The target is cutinase from Puccinia.

Target sequence: MAYTSMAKDIISVVPGGVLHDIVYSSSAEYMRTPKEGAQSGLKYLKEQVKNCPKMVFVLMGYSKGAMVVTQILASKELPAGKVVAVVLFGNPYYQAGLPQNKCSAKTGKGIATNNAMMVAAPQVYVPLIWDCCNTGDMICFGGTNMGPHLQYGSKKDDAKTFIISKLKPALAKGKSGGRKDTSK

Starting binder: DIVEKLYAIYDELLDAGQEENARVFLEFIEDYKEAAESGNDVPSEDEVFDIVGVYFLSISEEFLAFVESLR

Computed backbone of the complex, before any changes:
């Protein structure tokens, strides 16, 4: 997922942001790798807040990266009030009928929702989440076609609009440079 | 080349007796090739491997280790 073009466009409208990629293990122990990524992202967020207490964050995740972002949101270690927008594409935790849900899928559920490791974002973050699932996506919808999972490029403009709508008010209150966390 | 690695995964599915999963994965390879021809929104090689791992996580630890060995 090419977050660089989105970040560049957002920075042109809301200067002062930087892009940070979350590094995590790509081992065959899939359920553990999202947890390790979430720990890495939390460490980075806490260090940035320590160094710049007015900093705010936008979290973006695609596919497995959406699991990492969701686990960051669910962590009790996440500093309150610092994440101001969340954008997810092809989320394995997706469940139809939730208020944060976006894009074409009106039914279905993600491939990880029947897993003992299912994670849901806390309710406080629901107004900040843009959770995008295309109908038929094998990962977030429960379909059999990978094509929809590869076609989130057309949703970037809508995601960008959502991010800016959350980021501008948050920065007006705190006068901080925005930061964006992504996975892979 | 990522496409060569994807065909290796397909062959491994066949060797493991996963005929239905192999058939579905062959369609994934075609969808990937079409997406790669369409431009800048193609997932990275790492993202493709993550997608494969998420979709096939229930097959076996041996299969997932094979997939990771290609990364």
């Amino acid at each position: 997922m090419a977050y660089t073009s989105m970040a560049k466009d957002i920075i042109s409208v809301v200067p002062g942001g930087v892009l940070h990629d979350i590094v995590y293990s790509s081992s065959a122990e899939y359920m553990r790798t999202p947890k390790e990524g979430a720990q890495s992202g939390l460490k980075y967020l806490k260090e940035q807040v320590k160094n710049c207490p007015k900093m705010v964050f936008v979290l973006m995740g695609y596919s497995k990266g959406a699991m990492v972002v969701t686990q960051i949101l669910a962590s009790k270690e996440l500093p309150a009030g610092k994440v101001v927008a969340v954008v997810l594409f092809g989320n394995p935790y997706y469940q139809a009928g939730l208020p944060q849900n976006k894009c074409s899928a009106k039914t279905g559920k993600g491939i990880a929702t029947n897993n003992a490791m299912m994670v849901a974002a806390p309710q406080v973050y629901v107004p900040l989440i843009w959770d995008c699932c295309n109908t038929g996506d094998m990962i977030c919808f429960g379909g059999t076609n990978m094509g929809p999972h590869l076609q989130y490029g057309s949703k970037k403009d809508d995601a960008k609009t959502f991010i800016i709508s959350k980021l501008k008010p948050a920065l007006a209150k705190g006068k901080s440079g925005g930061r964006k966390d992504t996975s892979k | 080349d990522i496409v060569e690695k994807l065909y290796a995964i397909y062959d491994e599915l066949l060797d493991a007796g996963q005929e239905e999963n192999a058939r579905v994965f062959l369609e994934f390879i075609e969808d990937y090739k079409e997406a790669a021809e369409s431009g800048n929104d193609v997932p990275s090689e790492d993202e493709v491997f993550d997608i494969v791992g998420v979709y096939f996580l229930s097959i076996s630890e041996e299969f997932l280790a094979f997939v990771e060995s290609l990364r």

All structures here are computed, and each outcome reflects a prediction about the interface rather than a measured affinity.

## Variant 1

The binder edits D31->E, E47->D, I51->V and Y55->W sharply lower predicted affinity against the starting design, the first baseline. Originally, I51 sits against target Y62, M146 and H149, Y55 meets target I111, M138 and I139, and both acids hydrogen-bond to target backbone. The variant has no reliable placement, so its contacts are unknown.

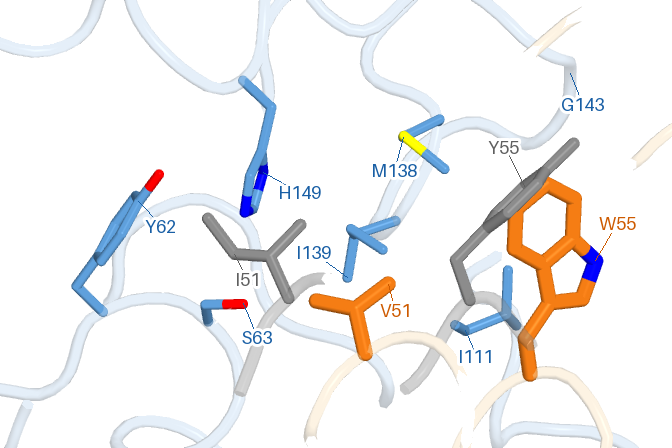
I51->V and Y55->W near target Y62, M138 and I139, with old side chains gray, new ones orange and target residues blue. Throughout, dashed lines are the polar contacts of just the one model drawn; the text goes by what most predictions agree on, which may be fewer bonds.

## Variant 2

P43->W, D50->Q and V54->Y are predicted to weaken binding greatly. In the baseline, P43 rests on target Y62 and L150, D50 forms a salt bridge with target K64, and V54 touches target I139. Lost charge or added bulk could be responsible, but the new pose is too uncertain to tell.

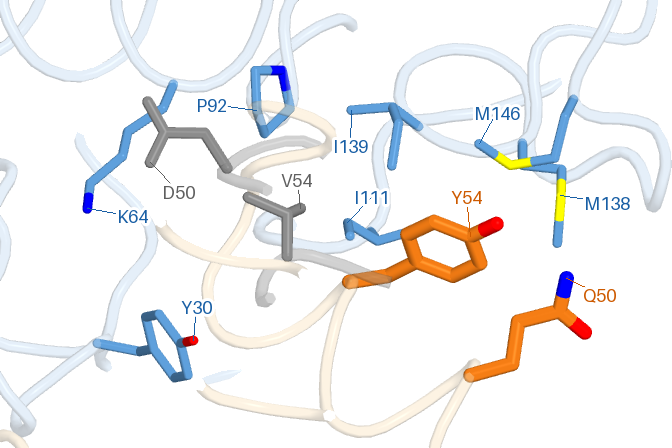
V54->Y and D50->Q near target K64, P92 and I139.

## Variant 3

V24->I, E27->K and F49->L bring a large predicted gain and become the baseline. On helix 2, the larger I24 settles against target T144, which valine only grazed. K27 brushes target N145, and position 49 stays off the interface. These modest changes do not fully explain the gain.

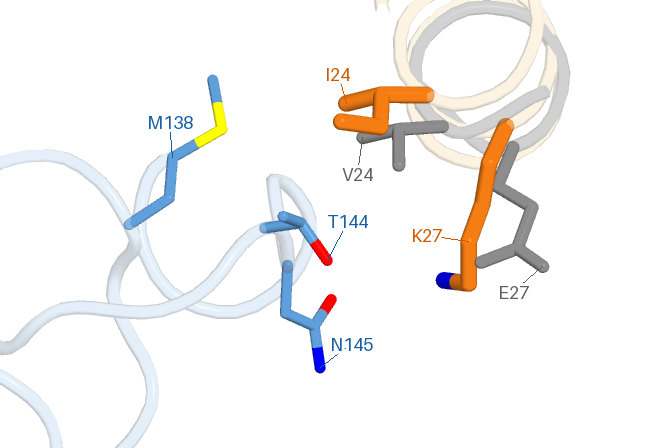
V24->I and E27->K beside target M138, T144 and N145.

## Variant 4

With F28->N, S44->R and L57->Q, the design ranks far lower. Polar side chains replace greasy ones that lay against target M146 and M117: N28 makes only glancing contact and Q57 nothing steady. R44 approaches the like-charged target K184, and the binder shifts.

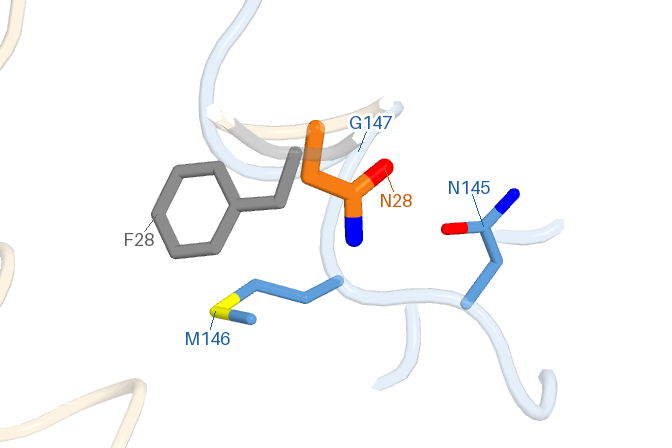
F28->N near target N145, M146 and G147, with the old binder overlaid on the new pose.

## Variant 5

Predicted affinity falls steeply with D31->Y, D50->W and Y55->M. The edits remove the acids that bond to target G147 and K64, along with the ring against target M138 and I139. No dependable pose emerges to separate their effects.

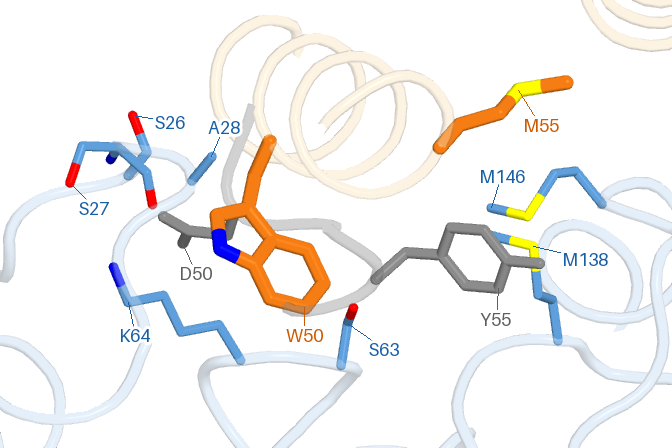
D50->W and Y55->M near target K64, M138 and M146.

## Variant 6

I24->L, V54->A and L57->Y give a large predicted loss. Baseline V54 nestles among target K64, M67, P92 and I139, a space alanine may underfill, while I24 and L57 touch target T144 and M117. The variant cannot be placed with confidence.

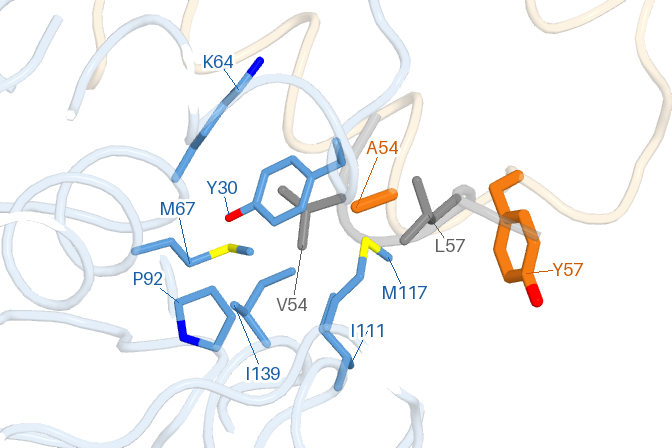
V54->A and L57->Y near target M67, P92, M117 and I139.

## Variant 7

G53->E, Y55->F and L57->M, all on helix 3, are predicted to strengthen binding and are carried forward. Where glycine made no steady contact, E53 forms a salt bridge with target K64 and a hydrogen bond to target Y30. F55 trades target I111 and I139 for M146 while keeping M138, and M57 meets target M67 instead of M117. Both charge pairing and greasy contact plausibly help.

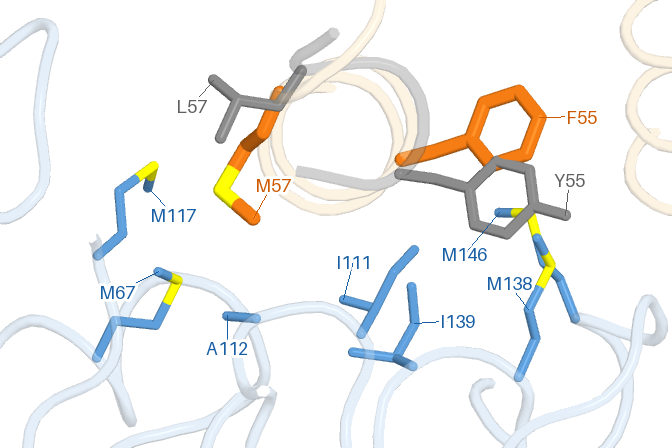
Y55->F and L57->M among target M67, M117, M138 and M146.

## Variant 8

After E34->S, F63->L and A65->E the design ranks higher, making it the baseline. None of these positions steadily touches the target before or after. Elsewhere, binder I24 gains target M146 and binder E47 loses its hydrogen bond to target M1, so the contacts offer no clear explanation.

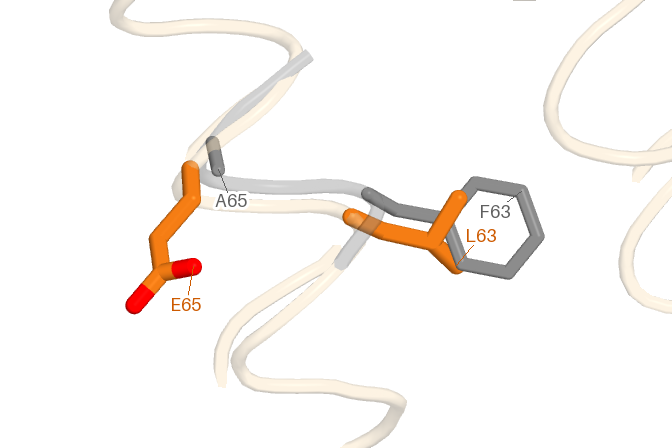
A65->E and F63->L, with no target residue near enough to draw.

## Variant 9

D31->E, P43->G and E68->T are predicted to weaken binding considerably. E31 gains a hydrogen bond to the backbone of target G147, but G43 gives up proline's contact with target Y62 and L150, and T68 only skims target Y30 and R32. Glycine may also loosen the binder loop.

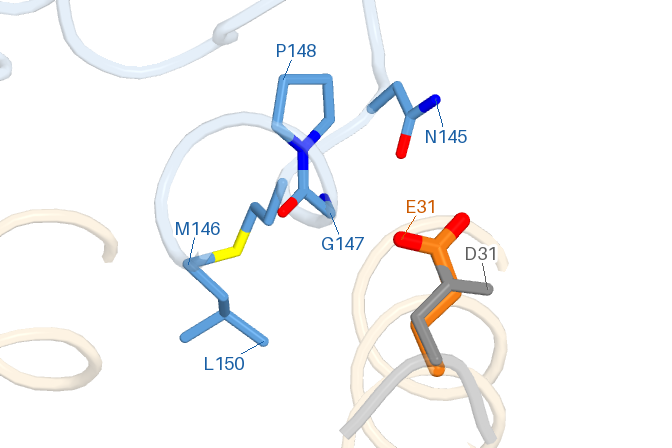
D31->E beside target M146, G147 and L150.

## Variant 10

A large predicted loss follows E53->Y, E61->Q and R71->Y. The salt bridges from E53 to target K64 and from E61 to target R32 disappear, as does R71's hydrogen bond to target Y30. The binder shifts, with both tyrosines against target A28, apparently a poor substitute for those polar contacts.

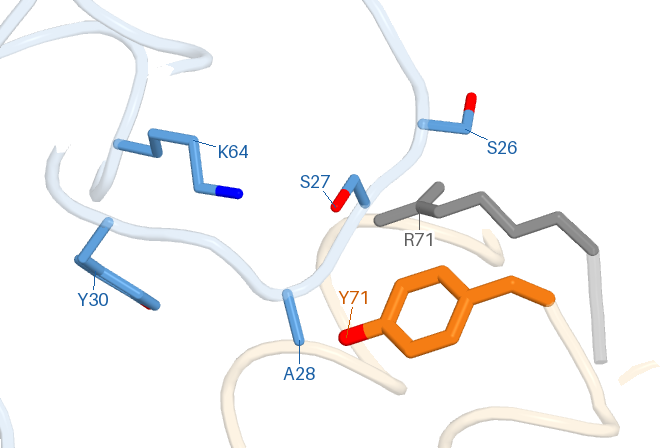
R71->Y near target S26, S27, A28 and Y30.

## Variant 11

The variant with F28->I, D50->F, E68->K and R71->Y ranks much lower. In a shifted pose, F50 spreads over target S26 to A28 but cannot pair with target K64. I28 keeps target M146 and loses L150, while positions 68 and 71 both leave target Y30. Lysine at 68 may also be repelled by target R32.

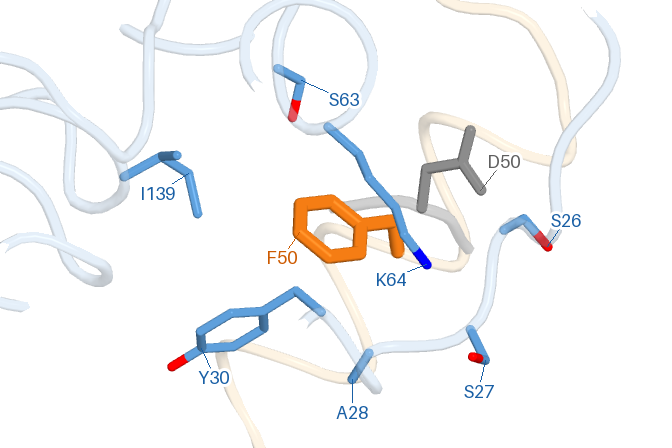
D50->F near target S26, A28 and K64.

## Variant 12

I24->F, Y32->V and R71->F cut predicted affinity sharply. They alter the residues that meet target T144 and M146, target L150, and target Y30, respectively. With no trustworthy pose for the variant, the cause stays open.

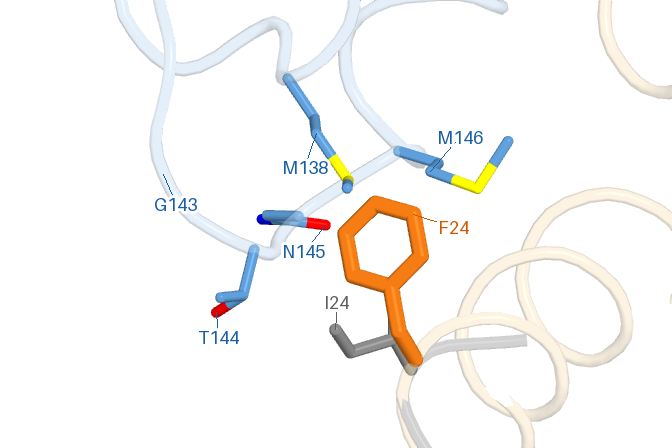
I24->F near target M138, T144 and M146, with the variant overlaid on the earlier pose.

## Variant 13

With D31->L, E53->Y and E68->D, binding is predicted to be far weaker. L31 still touches target G147, but Y53 again exchanges the salt bridge with target K64 for contact with target A28. The shorter D68 loses target Y30 and R32 as the binder shifts.

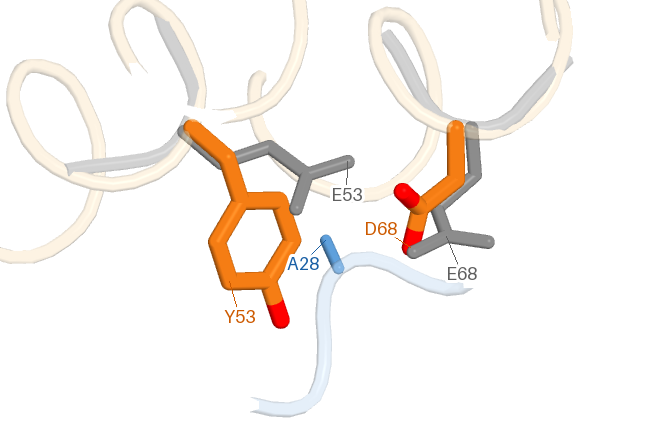
E53->Y and E68->D near target A28, with the old binder overlaid on the new pose.

## Variant 14

Predicted affinity rises with D11->E, A35->L, V48->M and E53->D, and this becomes the baseline. L35 and M48 reach target L150, which their smaller predecessors missed, while binder Y32 lets go of it. Covering this leucine from both helices probably helps. D53 keeps the salt bridge with target K64 but drops the hydrogen bond to target Y30, and E11 stays off the interface.

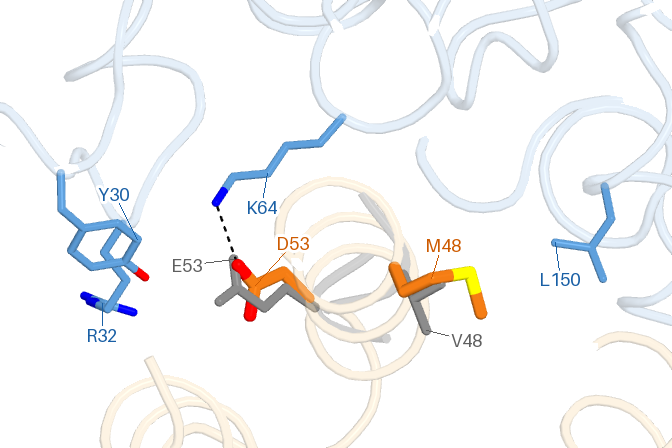
E53->D and V48->M with target Y30, K64 and L150.

## Variant 15

V42->L, S44->A, E47->R and E68->L produce a steep predicted loss. L42 gains target L150, R47 keeps target Y62, and A44 has no steady partner. L68 still touches target R32 but cannot form glutamate's salt bridge, and it loses target Y30. Binder I24 also leaves target T144 and M146, which may add to the cost.

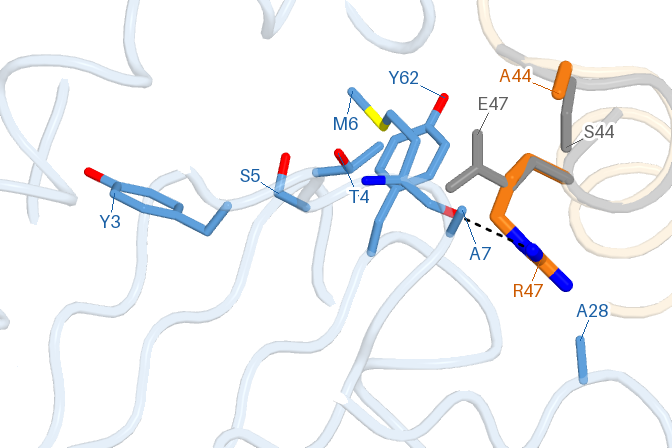
E47->R and S44->A near target Y3, S5 and Y62.

## Variant 16

F28->G, D31->M, F55->M and E68->Q leave predicted affinity about unchanged, and the baseline stays. G28 hardly reaches target M146 and L150, but binder F25 moves onto M146, perhaps compensating. M31 keeps target G147, and M55 keeps target M138 and M146. Q68 trades the salt bridge with target R32 for a hydrogen bond to target Y30, so neither that bridge nor the ring at 28 appears essential.

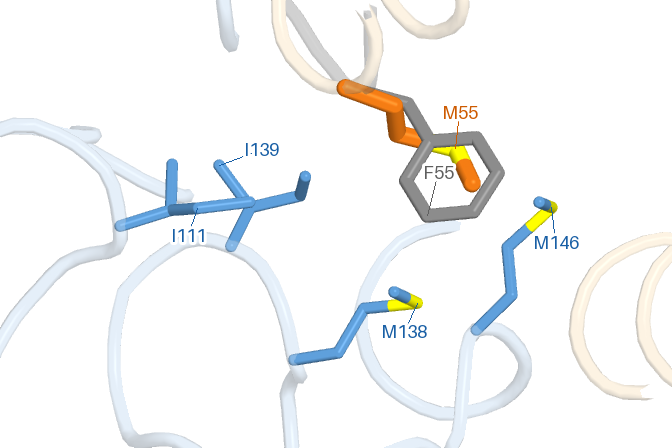
F55->M among target I111, M138, I139 and M146.

## Variant 17

D41->V, D50->Y and M57->Y rank far below the baseline. V41 adds target A2 to its contact with M1, and Y50 touches a broad patch but forfeits the salt bridge with target K64. In the shifted pose, Y57 loses methionine's place among target P34, K64, M67 and M117, possibly because a rigid ring fits poorly there.

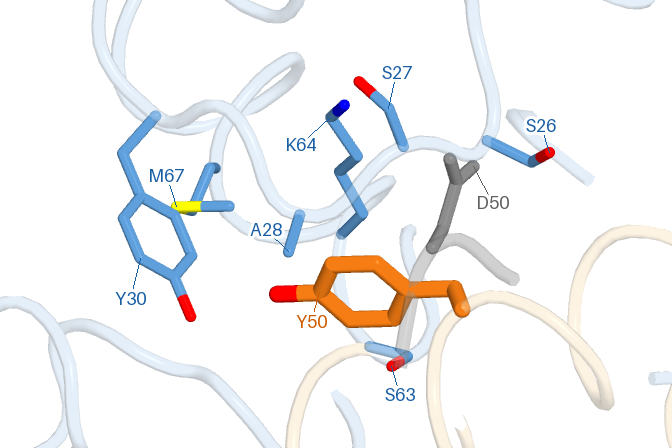
D50->Y near target S26, Y30, S63 and K64.

## Variant 18

Predicted affinity drops heavily with P43->F, D46->Q and E68->F. F43 keeps target Y62 and L150, and position 46 remains marginal. F68 touches target Y30 and M31 but loses the bridge to target R32. The binder shifts and its D50 no longer pairs with target K64, a possible source of the loss.

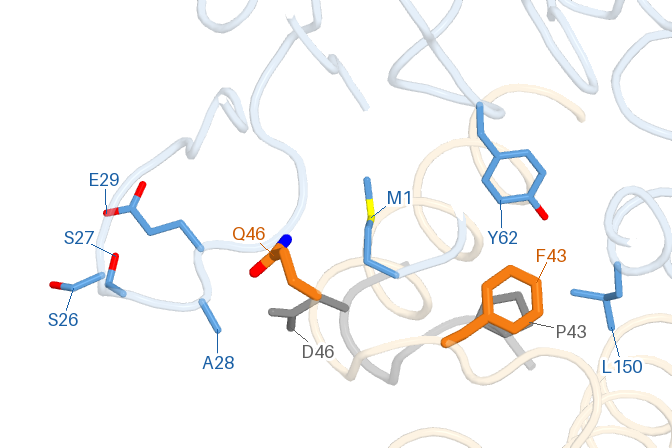
P43->F and D46->Q near target A28, Y62 and L150.

## What the predictions favor

The best design is variant 14, which includes the edits of variants 3, 7 and 8. It ranks far above the start and has a confidently predicted interface.

Final binder: DIVEKLYAIYEELLDAGQEENARIFLKFIEDYKSLAESGNDVPSEDEMLDIVDVFFMSISEELLEFVESLR

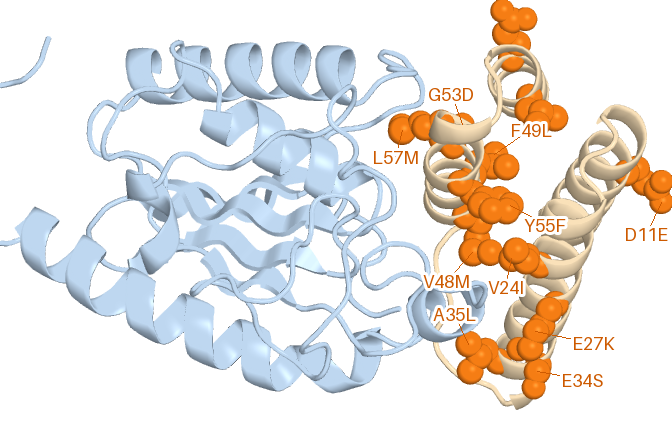
The final complex, with the target pale blue, the binder pale orange and side chains that differ from the start as orange spheres.

Because edits always come in groups, preferences at single positions are inferences. The predictions favor hydrophobic cover for target M138, M146 and L150, supplied by binder I24, F28, L35, M48 and F55. Positions 28 and 55 show some latitude, as does 31. Binder P43 and I51 rest on target Y62, compact V54 fits against target P92 and I139, and flexible M57 reaches target M67 and M117.

Charge pairing matters alongside this. The predictions favor acids at binder 50 and 53 for target K64, and E61 and E68 for target R32, with glutamine tolerated at 68.

The edits to avoid are those seen only in large predicted losses: aromatic rings at 24, 43, 50, 53, 54, 57, 68 or 71, glycine at 43, alanine at 54 and glutamine at 57. Above all, the predictions favor keeping the acids that face target K64, since every variant that removes one ranks far lower.